# Tuning a nanobody against ribosomal RNA small subunit methyltransferase E

The target is ribosomal RNA small subunit methyltransferase E from Lactobacillaceae.

Target sequence: MQRYFLNEPINDTIRLTAKNDIFKHFGKVLRARVGSKAEFVSNNLEICLGEVTLIDSEVINIKVVDRYYSNVELPIDVTLVVSPLKNDRSDWFIQKATELGVKTIVFTSMKRTVADWRKQQEKKIKRFNKIAQAAAEQAHRLVVPEIIFSMWQDTIKMPKNTGLVAWEESARDGESAALIAAVSAVPSGKKLVCVFGPEGGLTENEIEELRLQNFELAGLGPRILRAETAPLYAMSAISVLRELN

Starting nanobody, numbered sequentially rather than by an antibody scheme: QVQLVESGGGLVQAGGSLRLSCAASGNTISGYPMGWYRQTPGSQRELVATIVTNYGSNAGNTNYVDSVKGRFTISGDNAKNTVYLQMSSLKPEDTAVYYCNLQRKERGEPESYHYWGQGTQVTVSS

Folding the sequences together gives this model.
Amino acid sequence: MQRYFLNEPINDTIRLTAKNDIFKHFGKVLRARVGSKAEFVSNNLEICLGEVTLIDSEVINIKVVDRYYSNVELPIDVTLVVSPLKNDRSDWFIQKATELGVKTIVFTSMKRTVADWRKQQEKKIKRFNKIAQAAAEQAHRLVVPEIIFSMWQDTIKMPKNTGLVAWEESARDGESAALIAAVSAVPSGKKLVCVFGPEGGLTENEIEELRLQNFELAGLGPRILRAETAPLYAMSAISVLRELN
Amino acid sequence: QVQLVESGGGLVQAGGSLRLSCAASGNTISGYPMGWYRQTPGSQRELVATIVTNYGSNAGNTNYVDSVKGRFTISGDNAKNTVYLQMSSLKPEDTAVYYCNLQRKERGEPESYHYWGQGTQVTVSS
Repeated sequence: MQRYFLNEPINDTIRLTAKNDIFKHFGKVLRARVGSKAEFVSNNLEICLGEVTLIDSEVINIKVVDRYYSNVELPIDVTLVVSPLKNDRSDWFIQKATELGVKTIVFTSMKRTVADWRKQQEKKIKRFNKIAQAAAEQAHRLVVPEIIFSMWQDTIKMPKNTGLVAWEESARDGESAALIAAVSAVPSGKKLVCVFGPEGGLTENEIEELRLQNFELAGLGPRILRAETAPLYAMSAISVLRELN
Repeated sequence: QVQLVESGGGLVQAGGSLRLSCAASGNTISGYPMGWYRQTPGSQRELVATIVTNYGSNAGNTNYVDSVKGRFTISGDNAKNTVYLQMSSLKPEDTAVYYCNLQRKERGEPESYHYWGQGTQVTVSS
């Protein structure tokens, strides 16, 4: 069943005009007809099953035939802080992090970041938002993750209940348990912020800055993970500890 | 075995404030519509305010009946599985029994199922 996000209350009917991207996707790409069905998520997180009652070149009219609720989201608010990555690696990361339940992705340039997005930032954020929305629809999530670009100094000062930083040079026995303990202790509804370095890693100065902002060091196991892989490993661990445990 | 337990009602002078609490058990409040309703003798229950907390966040989408806008605030605490109604600038016409509600509906079920608390009395004296 296709799922779309509406950023408004949903009453008994939904009207999609040719200006709406859903009209293009549902009407033209998927070739919806009278009787075709899709799910629509309201701004109140209500899932509405809609059935097409009229479709032409300018409009799709949809009748709401069922309403329901589902608890498929993580019980904590997870923010992943990551470096810009070269090529399509950030696209893939956003898609998979969205599938795994991330709430916010913050891209921030770090000392050892190689990719430079300053001239392309506005265009990249628009594209990233589309990737996140499509991934959230495919995964049948109830929210679309927020994708933002922020300066390092503002990023490390963001409000949080709990902060973690993955740092491979400190992957010692005592620090391997920090991930489990920190994730397990986050109260439902509270924010966890996890920081991951670029391919070249975080510097000791950056680690010190994070410690001063109450981030705890955590190891992600005994193998070296790529910059786009490490955050996904953490998301999987969070899901296991908070949804399957 | 969803249970809702209201507390915080009482007697207060006009212009005063009260905070109602609704502790839920047997179901998470996160992602389900929660609401406060009120009822006077001889009348039907009327909606006062609703909230759906965002998954993984205490921030949520709220709605209020016009007569309480600007005076009442509904909020949630997912960690305590509790919803609150902060009432200020109370008027005698706010006197009622206040009920907490949680709505569940699974896909394909013909009706919504509503869970109700026992109610808590709020009395506003002139």

Every structure and outcome here is a computed view of the interface, not a laboratory measurement.

## 1. G56A and E106Q

The nanobody's G56, in CDR2, grazes target G189, while its E106, in CDR3, brushes target Y68 and Y69. Might the G56A and E106Q mutant be expected to bind more poorly than the starting design?

Prediction: Yes, much poorer binding is expected. The mutant cannot be placed reliably on the target. Such faint contacts do not explain this, though alanine may restrict a backbone shape that glycine allows.

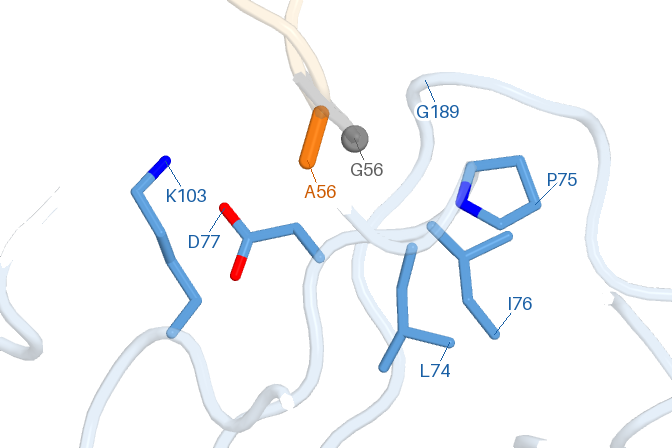
G56A near target L74, D77 and G189, with the old side chain gray, the new one orange and target residues blue. The close-ups each come from a single predicted structure, whose polar contacts are dashed; the text counts only contacts that most of the models share.

## 2. G31N and Y32V

In CDR1, G31 lightly touches target Y69, and Y32 rests against target Y69 and N71. Where does G31N with Y32V belong: stronger binder, weaker binder or no change?

Prediction: Weaker binder, with no dependable placement. Valine may be too short to cover the surface that the tyrosine ring reaches, but G31N could also contribute. The starting design remains the running best.

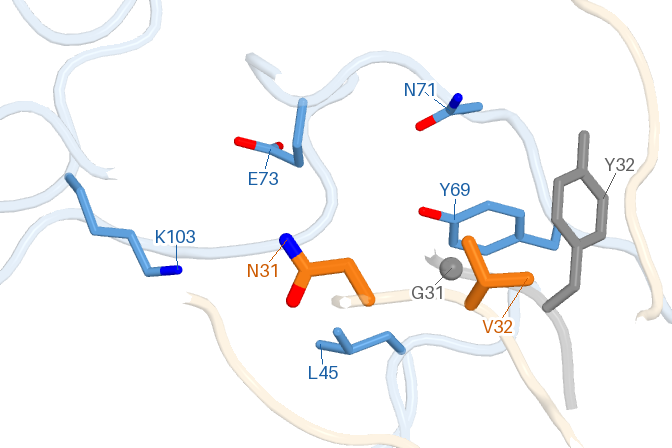
G31N and Y32V with target L45, Y69, N71 and E73.

## 3. T53S and Y55A

In CDR2, T53 skims target L45, and Y55 lies against target E73. In what direction, if any, would T53S and Y55A move binding?

Prediction: Upward, and this mutant becomes the running best. S53 still skims L45, while A55 keeps the E73 contact and hydrogen bonds through its backbone to target K103. Nanobody N58 also gains packing and a backbone hydrogen bond with target G189. The smaller side chains may let the loop settle closer, although neither mutation can be credited alone.

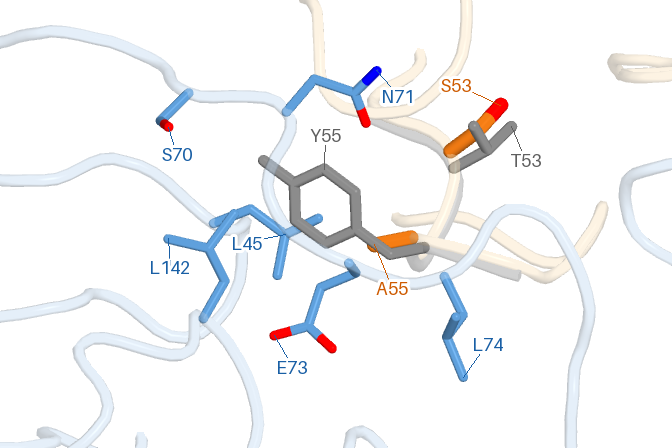
T53S and Y55A with target L45, N71, E73 and L74.

## 4. G56Y and K105Y

Nanobody G56 now makes backbone hydrogen bonds with target L74 and D77. In CDR3, K105 forms a salt bridge with target D66, hydrogen bonds to the backbone of R67 and Y69, and packs against Y68 and Y69. Should G56Y with K105Y be expected to weaken binding?

Prediction: Yes, severely, and no convincing complex emerges. Tyrosine cannot supply lysine's positive charge opposite D66, and a ring at position 56 probably crowds a close approach between backbones.

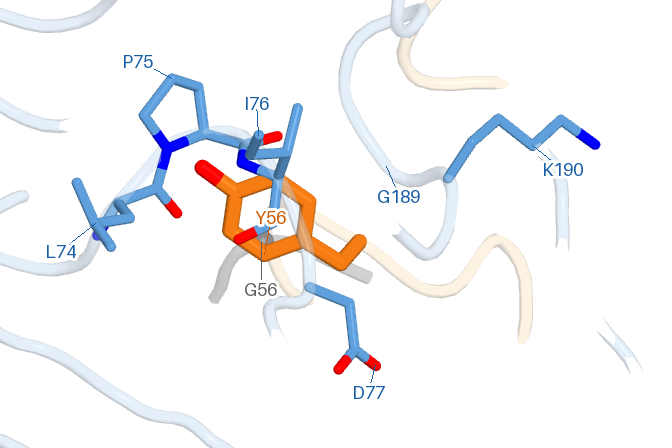
G56Y overlaid on the earlier pose, near target L74, P75, I76 and D77.

## 5. P33Q and G108N

P33 in CDR1 sits against target Y69, and the backbone of G108 in CDR3 hydrogen bonds to target D66. Do P33Q and G108N make a stronger binder, a weaker one or no difference?

Prediction: A much weaker binder, whose position on the target is uncertain. Proline constrains a backbone and glycine permits unusual turns, so either replacement could alter the loop shape behind these contacts.

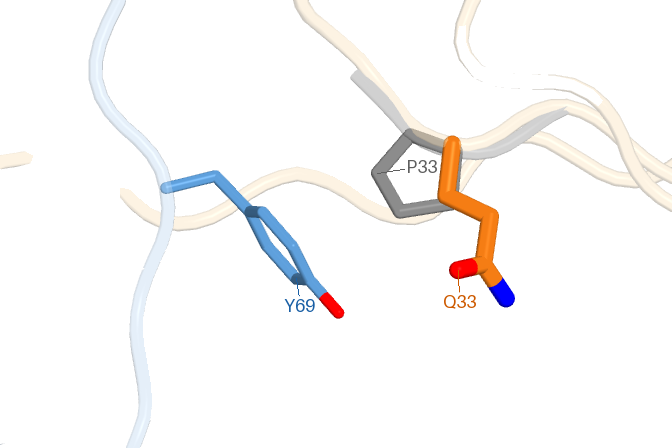
P33Q overlaid on the earlier pose, beside target Y69.

## 6. R107F and G108M

Nanobody R107 leans on target Y68, next to the backbone hydrogen bond from nanobody G108 to target D66. Which way, if at all, would R107F and G108M shift binding?

Prediction: Sharply downward, without a reliable bound arrangement. Phenylalanine could in principle pack against tyrosine, but it removes a positive charge near the target's acidic E39 and D66. Methionine may also be too bulky for the glycine's place.

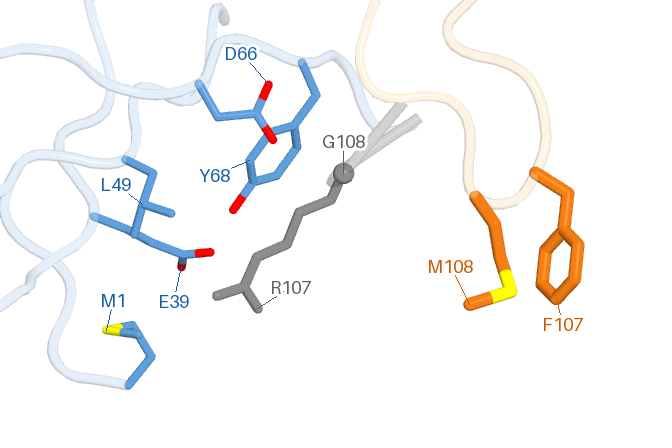
R107F and G108M overlaid on the earlier pose, with target E39, D66 and Y68.

## 7. E106L and R107W

Both of these CDR3 residues meet target Y68, E106 only faintly and R107 more fully. Might E106L with R107W bind more poorly than the running best?

Prediction: Yes, far poorer binding is expected, and the complex is ill defined. Replacing charged residues with hydrophobic ones may suit this partly acidic surface badly, even with an aromatic ring available for packing.

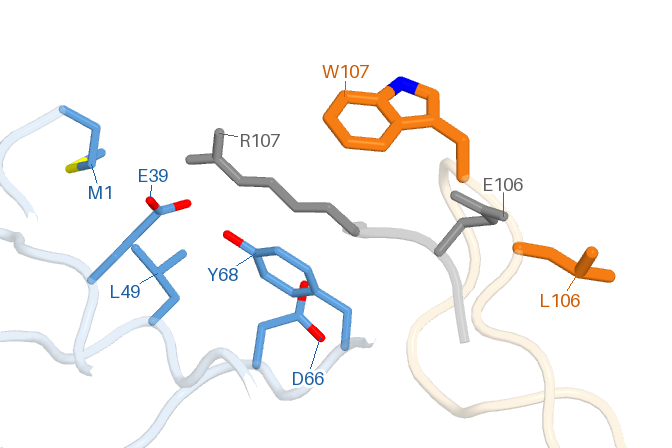
E106L and R107W overlaid on the earlier pose, with target E39, L49, D66 and Y68.

## 8. S30K and S57Q

S30 in CDR1 just reaches target N71, and S57 in CDR2 has glancing contact with target D77, K103 and G189. How would you classify S30K with S57Q: stronger, weaker or unchanged?

Prediction: Much weaker, with no trustworthy placement. Neither serine has a substantial contact to lose, so the contacts leave this result unexplained.

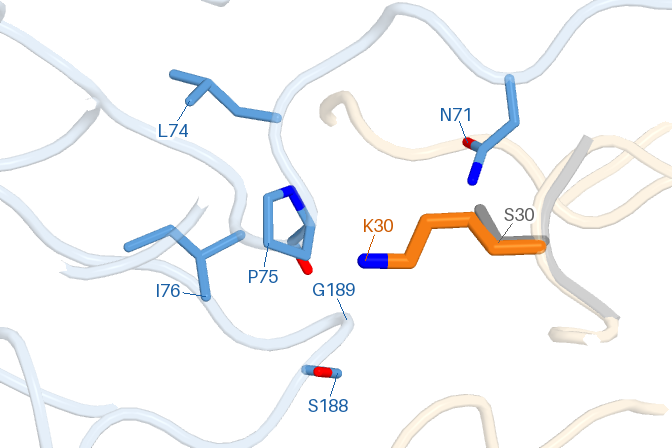
S30K overlaid on the earlier pose, with target residues including N71, L74 and G189.

## 9. N58H and E106F

Nanobody N58 packs against target G189 and shares a backbone hydrogen bond with it, while nanobody E106 only grazes target Y68. In what direction, if any, would N58H and E106F take binding?

Prediction: Steeply downward, and the mutant finds no clear seat on the target. Histidine might disturb the fit at G189, but its effect cannot be separated from that of the new phenylalanine.

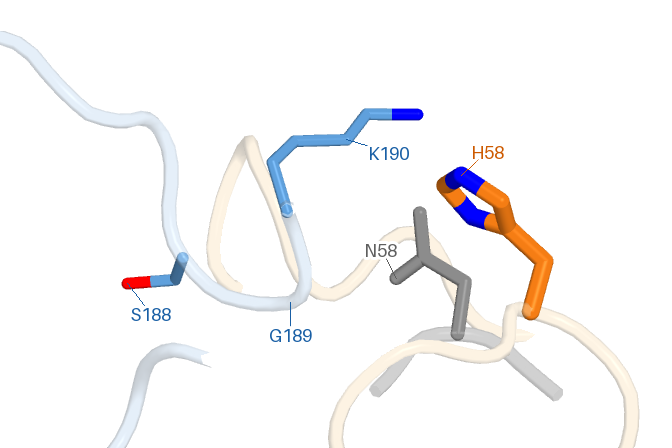
N58H with target S188, G189 and K190.

## 10. S57R

The running best still carries only T53S and Y55A, and its S57 makes little contact with nearby target D77, K103 and G189. Would you expect the S57R mutant to bind more poorly?

Prediction: No; it should bind better, and S57R joins the running best. R57 packs against target D77 and K103 and forms a salt bridge with D77. This lone mutation accounts for the gain, probably because arginine has the reach and charge to engage an acidic group that serine leaves largely unused.

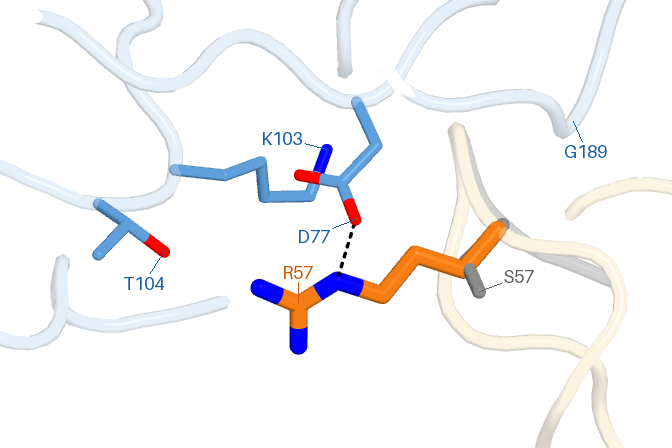
S57R with target D77, K103, T104 and G189.

## 11. V52G and S53P

In CDR2, V52 rests on target L45, which S53 only brushes. Sort V52G with S53P into one of three bins: stronger binder, weaker binder or no change. Which fits?

Prediction: Stronger binder, and both mutations are carried forward. G52 merely grazes target N44, but P53 packs against target N44, L45 and Y69. Nanobody G56 loses its backbone hydrogen bond with target D77, and nanobody Q103 and K105 stop packing against target Y69. Proline's broader contact may outweigh these losses, with glycine perhaps giving it room, but neither mutation is tested alone.

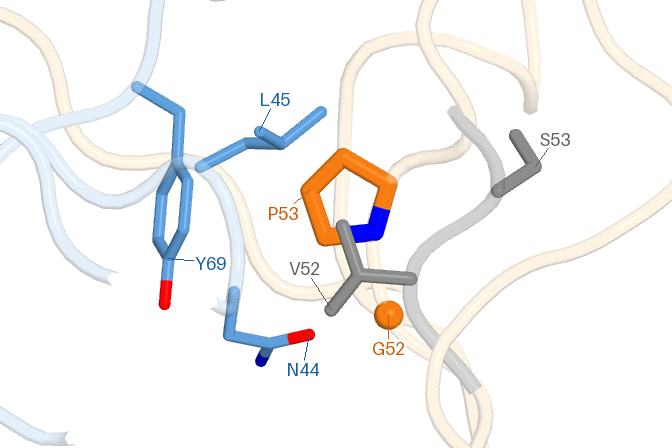
V52G and S53P with target N44, L45 and Y69.

## 12. T28N

T28 in CDR1 has only marginal contact with target N71. Which way, if any, would T28N move binding?

Prediction: Far downward. N28 touches N71 just as lightly, yet in CDR2, P53 loses target N44, and A55 loses both its packing against target E73 and its hydrogen bond to target K103. The local contact does not explain the drop, which suggests an indirect effect on how the loops sit.

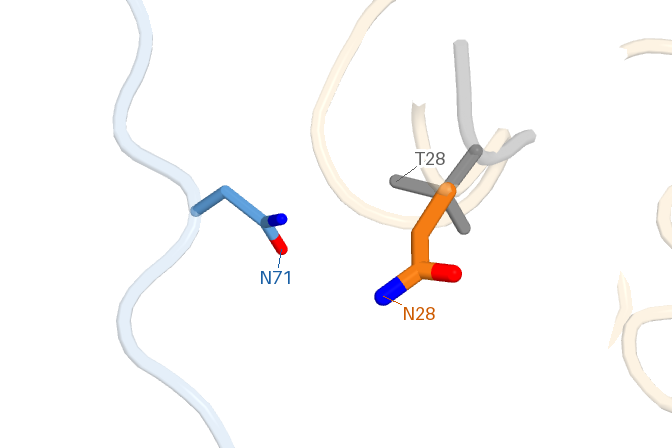
T28N beside target N71.

## 13. G56N and R107L

In the running best, G56 lightly contacts target L74 through D77, G189 and K190. Nanobody R107 packs against target Y68 and forms a salt bridge with target E39. Is poorer binding likely with G56N and R107L?

Prediction: Yes, by a wide margin, and no credible binding pose appears. Leucine cannot keep the salt bridge, and asparagine may not fit the close surroundings of position 56.

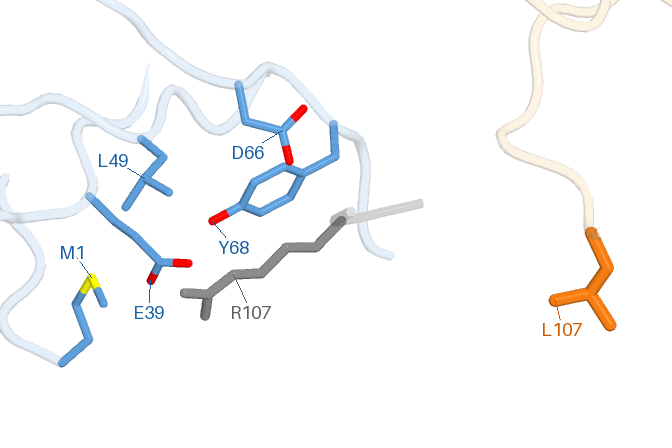
R107L overlaid on the earlier pose, with target E39, L49, D66 and Y68.

## 14. P33K and P53Y

Nanobody P33 and P53 both lie against target Y69, and P53 also meets target N44 and L45. Is the P33K and P53Y mutant a stronger binder, a weaker one or about the same?

Prediction: A far weaker binder, with its placement unresolved. Compact proline rings seem to suit this patch, and larger side chains could crowd it or reshape the loops.

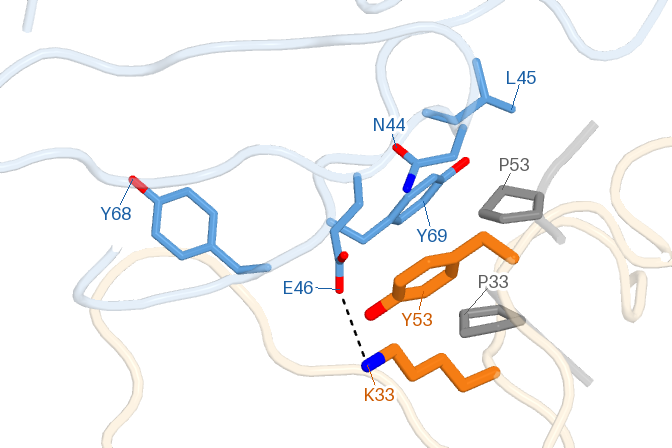
P33K and P53Y with target N44, L45, E46, Y68 and Y69.

## 15. R57Q and G108L

Nanobody R57 holds its salt bridge with target D77 and packs against target K103, while the backbone of nanobody G108 bonds to target D66. Where, if anywhere, would R57Q and G108L push binding?

Prediction: A long way down, leaving no dependable complex. Neutral glutamine gives up the salt bridge. Earlier designs dock with serine at that position, however, so leucine at 108 may well share the responsibility.

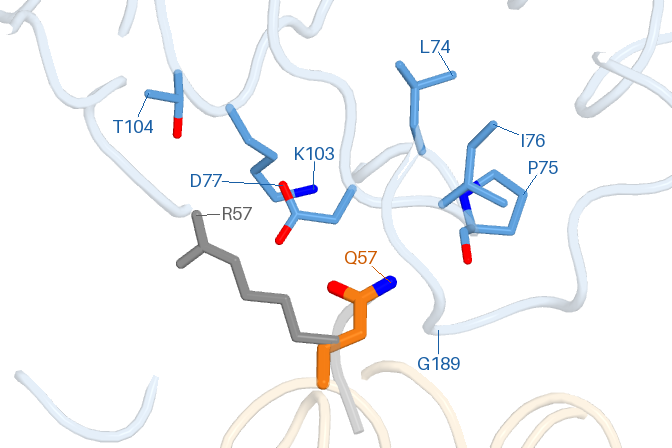
R57Q overlaid on the earlier pose, with target D77, K103 and G189.

## 16. G31Y and G108S

Nanobody G31 skims target Y69, S70 and N71, and nanobody G108 supplies its backbone hydrogen bond to target D66. Might G31Y with G108S be expected to bind less well?

Prediction: Yes, much less well. The pose shifts, with Y31 packing against target L45, N71, E73 and L142. Nanobody N27 and Y32 gain hydrogen bonds to target N71, and nanobody N54 meets target N44. However, S108 has no lasting contact, P53 leaves target N44 and L45, and A55 leaves target E73. The new contacts apparently fail to make up for the disrupted CDR2 and CDR3 fit.

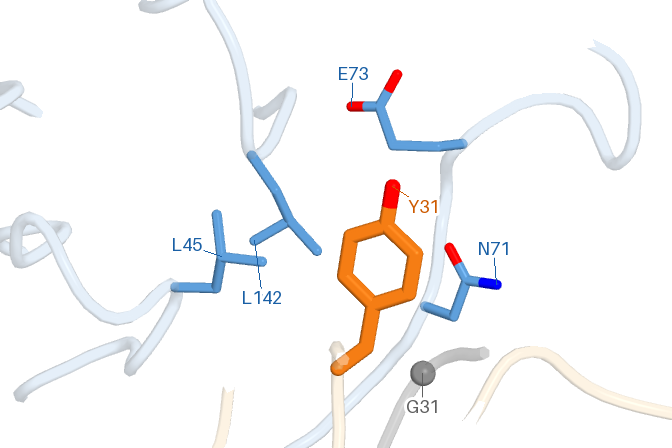
G31Y with target L45, N71, E73 and L142.

## 17. G52R and N58T

In CDR2, G52 just touches target N44, and N58 sits against target G189. In what direction, if any, would G52R and N58T move binding?

Prediction: Strongly downward. R52 gains a salt bridge with target E46, but T58 makes no consistent contact, P53 loses target N44, and A55 loses its hold on target E73 and K103. A new charge pair seems to be of little use when the rest of the loop fits less well.

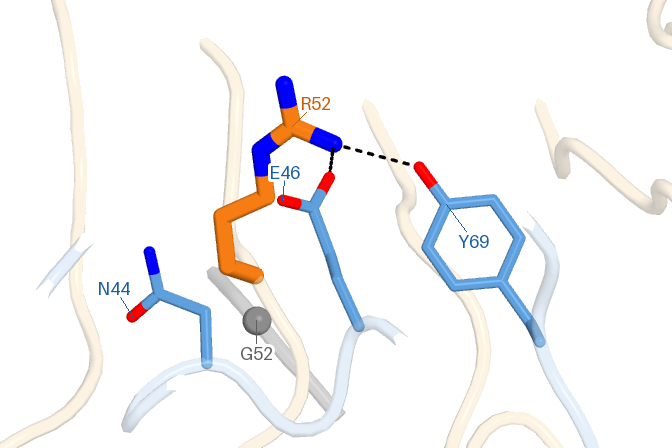
G52R with target N44, E46 and Y69.

## What this target wants from a binder

The best design overall is mutant 11, which differs from the start by V52G, T53P (by way of serine), Y55A and S57R. It is predicted to bind far better than the starting nanobody, and its interface is modelled with confidence.

Final sequence: QVQLVESGGGLVQAGGSLRLSCAASGNTISGYPMGWYRQTPGSQRELVATIGPNAGRNAGNTNYVDSVKGRFTISGDNAKNTVYLQMSSLKPEDTAVYYCNLQRKERGEPESYHYWGQGTQVTVSS

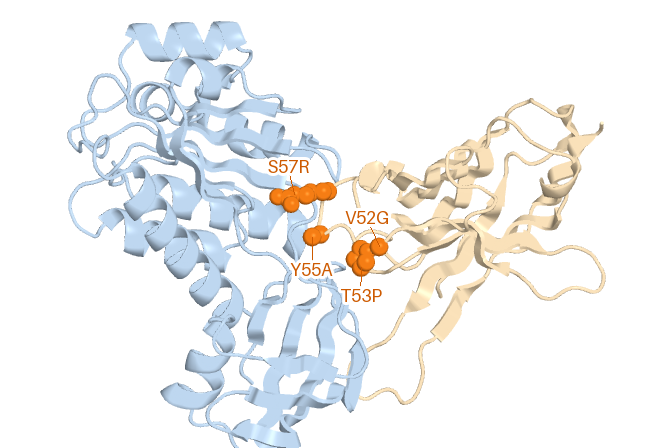
The final complex, with the target pale blue, the nanobody pale orange and the side chains that differ from the start as orange spheres.

All the retained mutations lie in CDR2. There the predictions favor glycine at 52 beside a proline at 53 that covers target N44, L45 and Y69. They also favor a small alanine at 55, against target E73 and K103, and a long, positive arginine at 57, opposite target D77. S57R is the only gain traced to a single mutation.

In CDR3, they favor keeping positive K105 and R107, which pair with target D66 and E39 respectively and pack against target Y68. In CDR1, the rings of Y32 and P33 cover target Y69. Nanobody N58 meets target G189, and the framework contributes through positions left untested: N61 bonds to the backbone of target N43, while N78 and A79 lie along target P187 to G189.

The predictions argue against adding side chains at nanobody G56 or G108, replacing P33 or P53 with larger residues, and trading CDR3 charges for hydrophobic groups, although each warning rests on paired mutations. They also favor keeping T28 despite its faint contact, and adding new contacts only where the existing fit of CDR2 and CDR3 largely survives.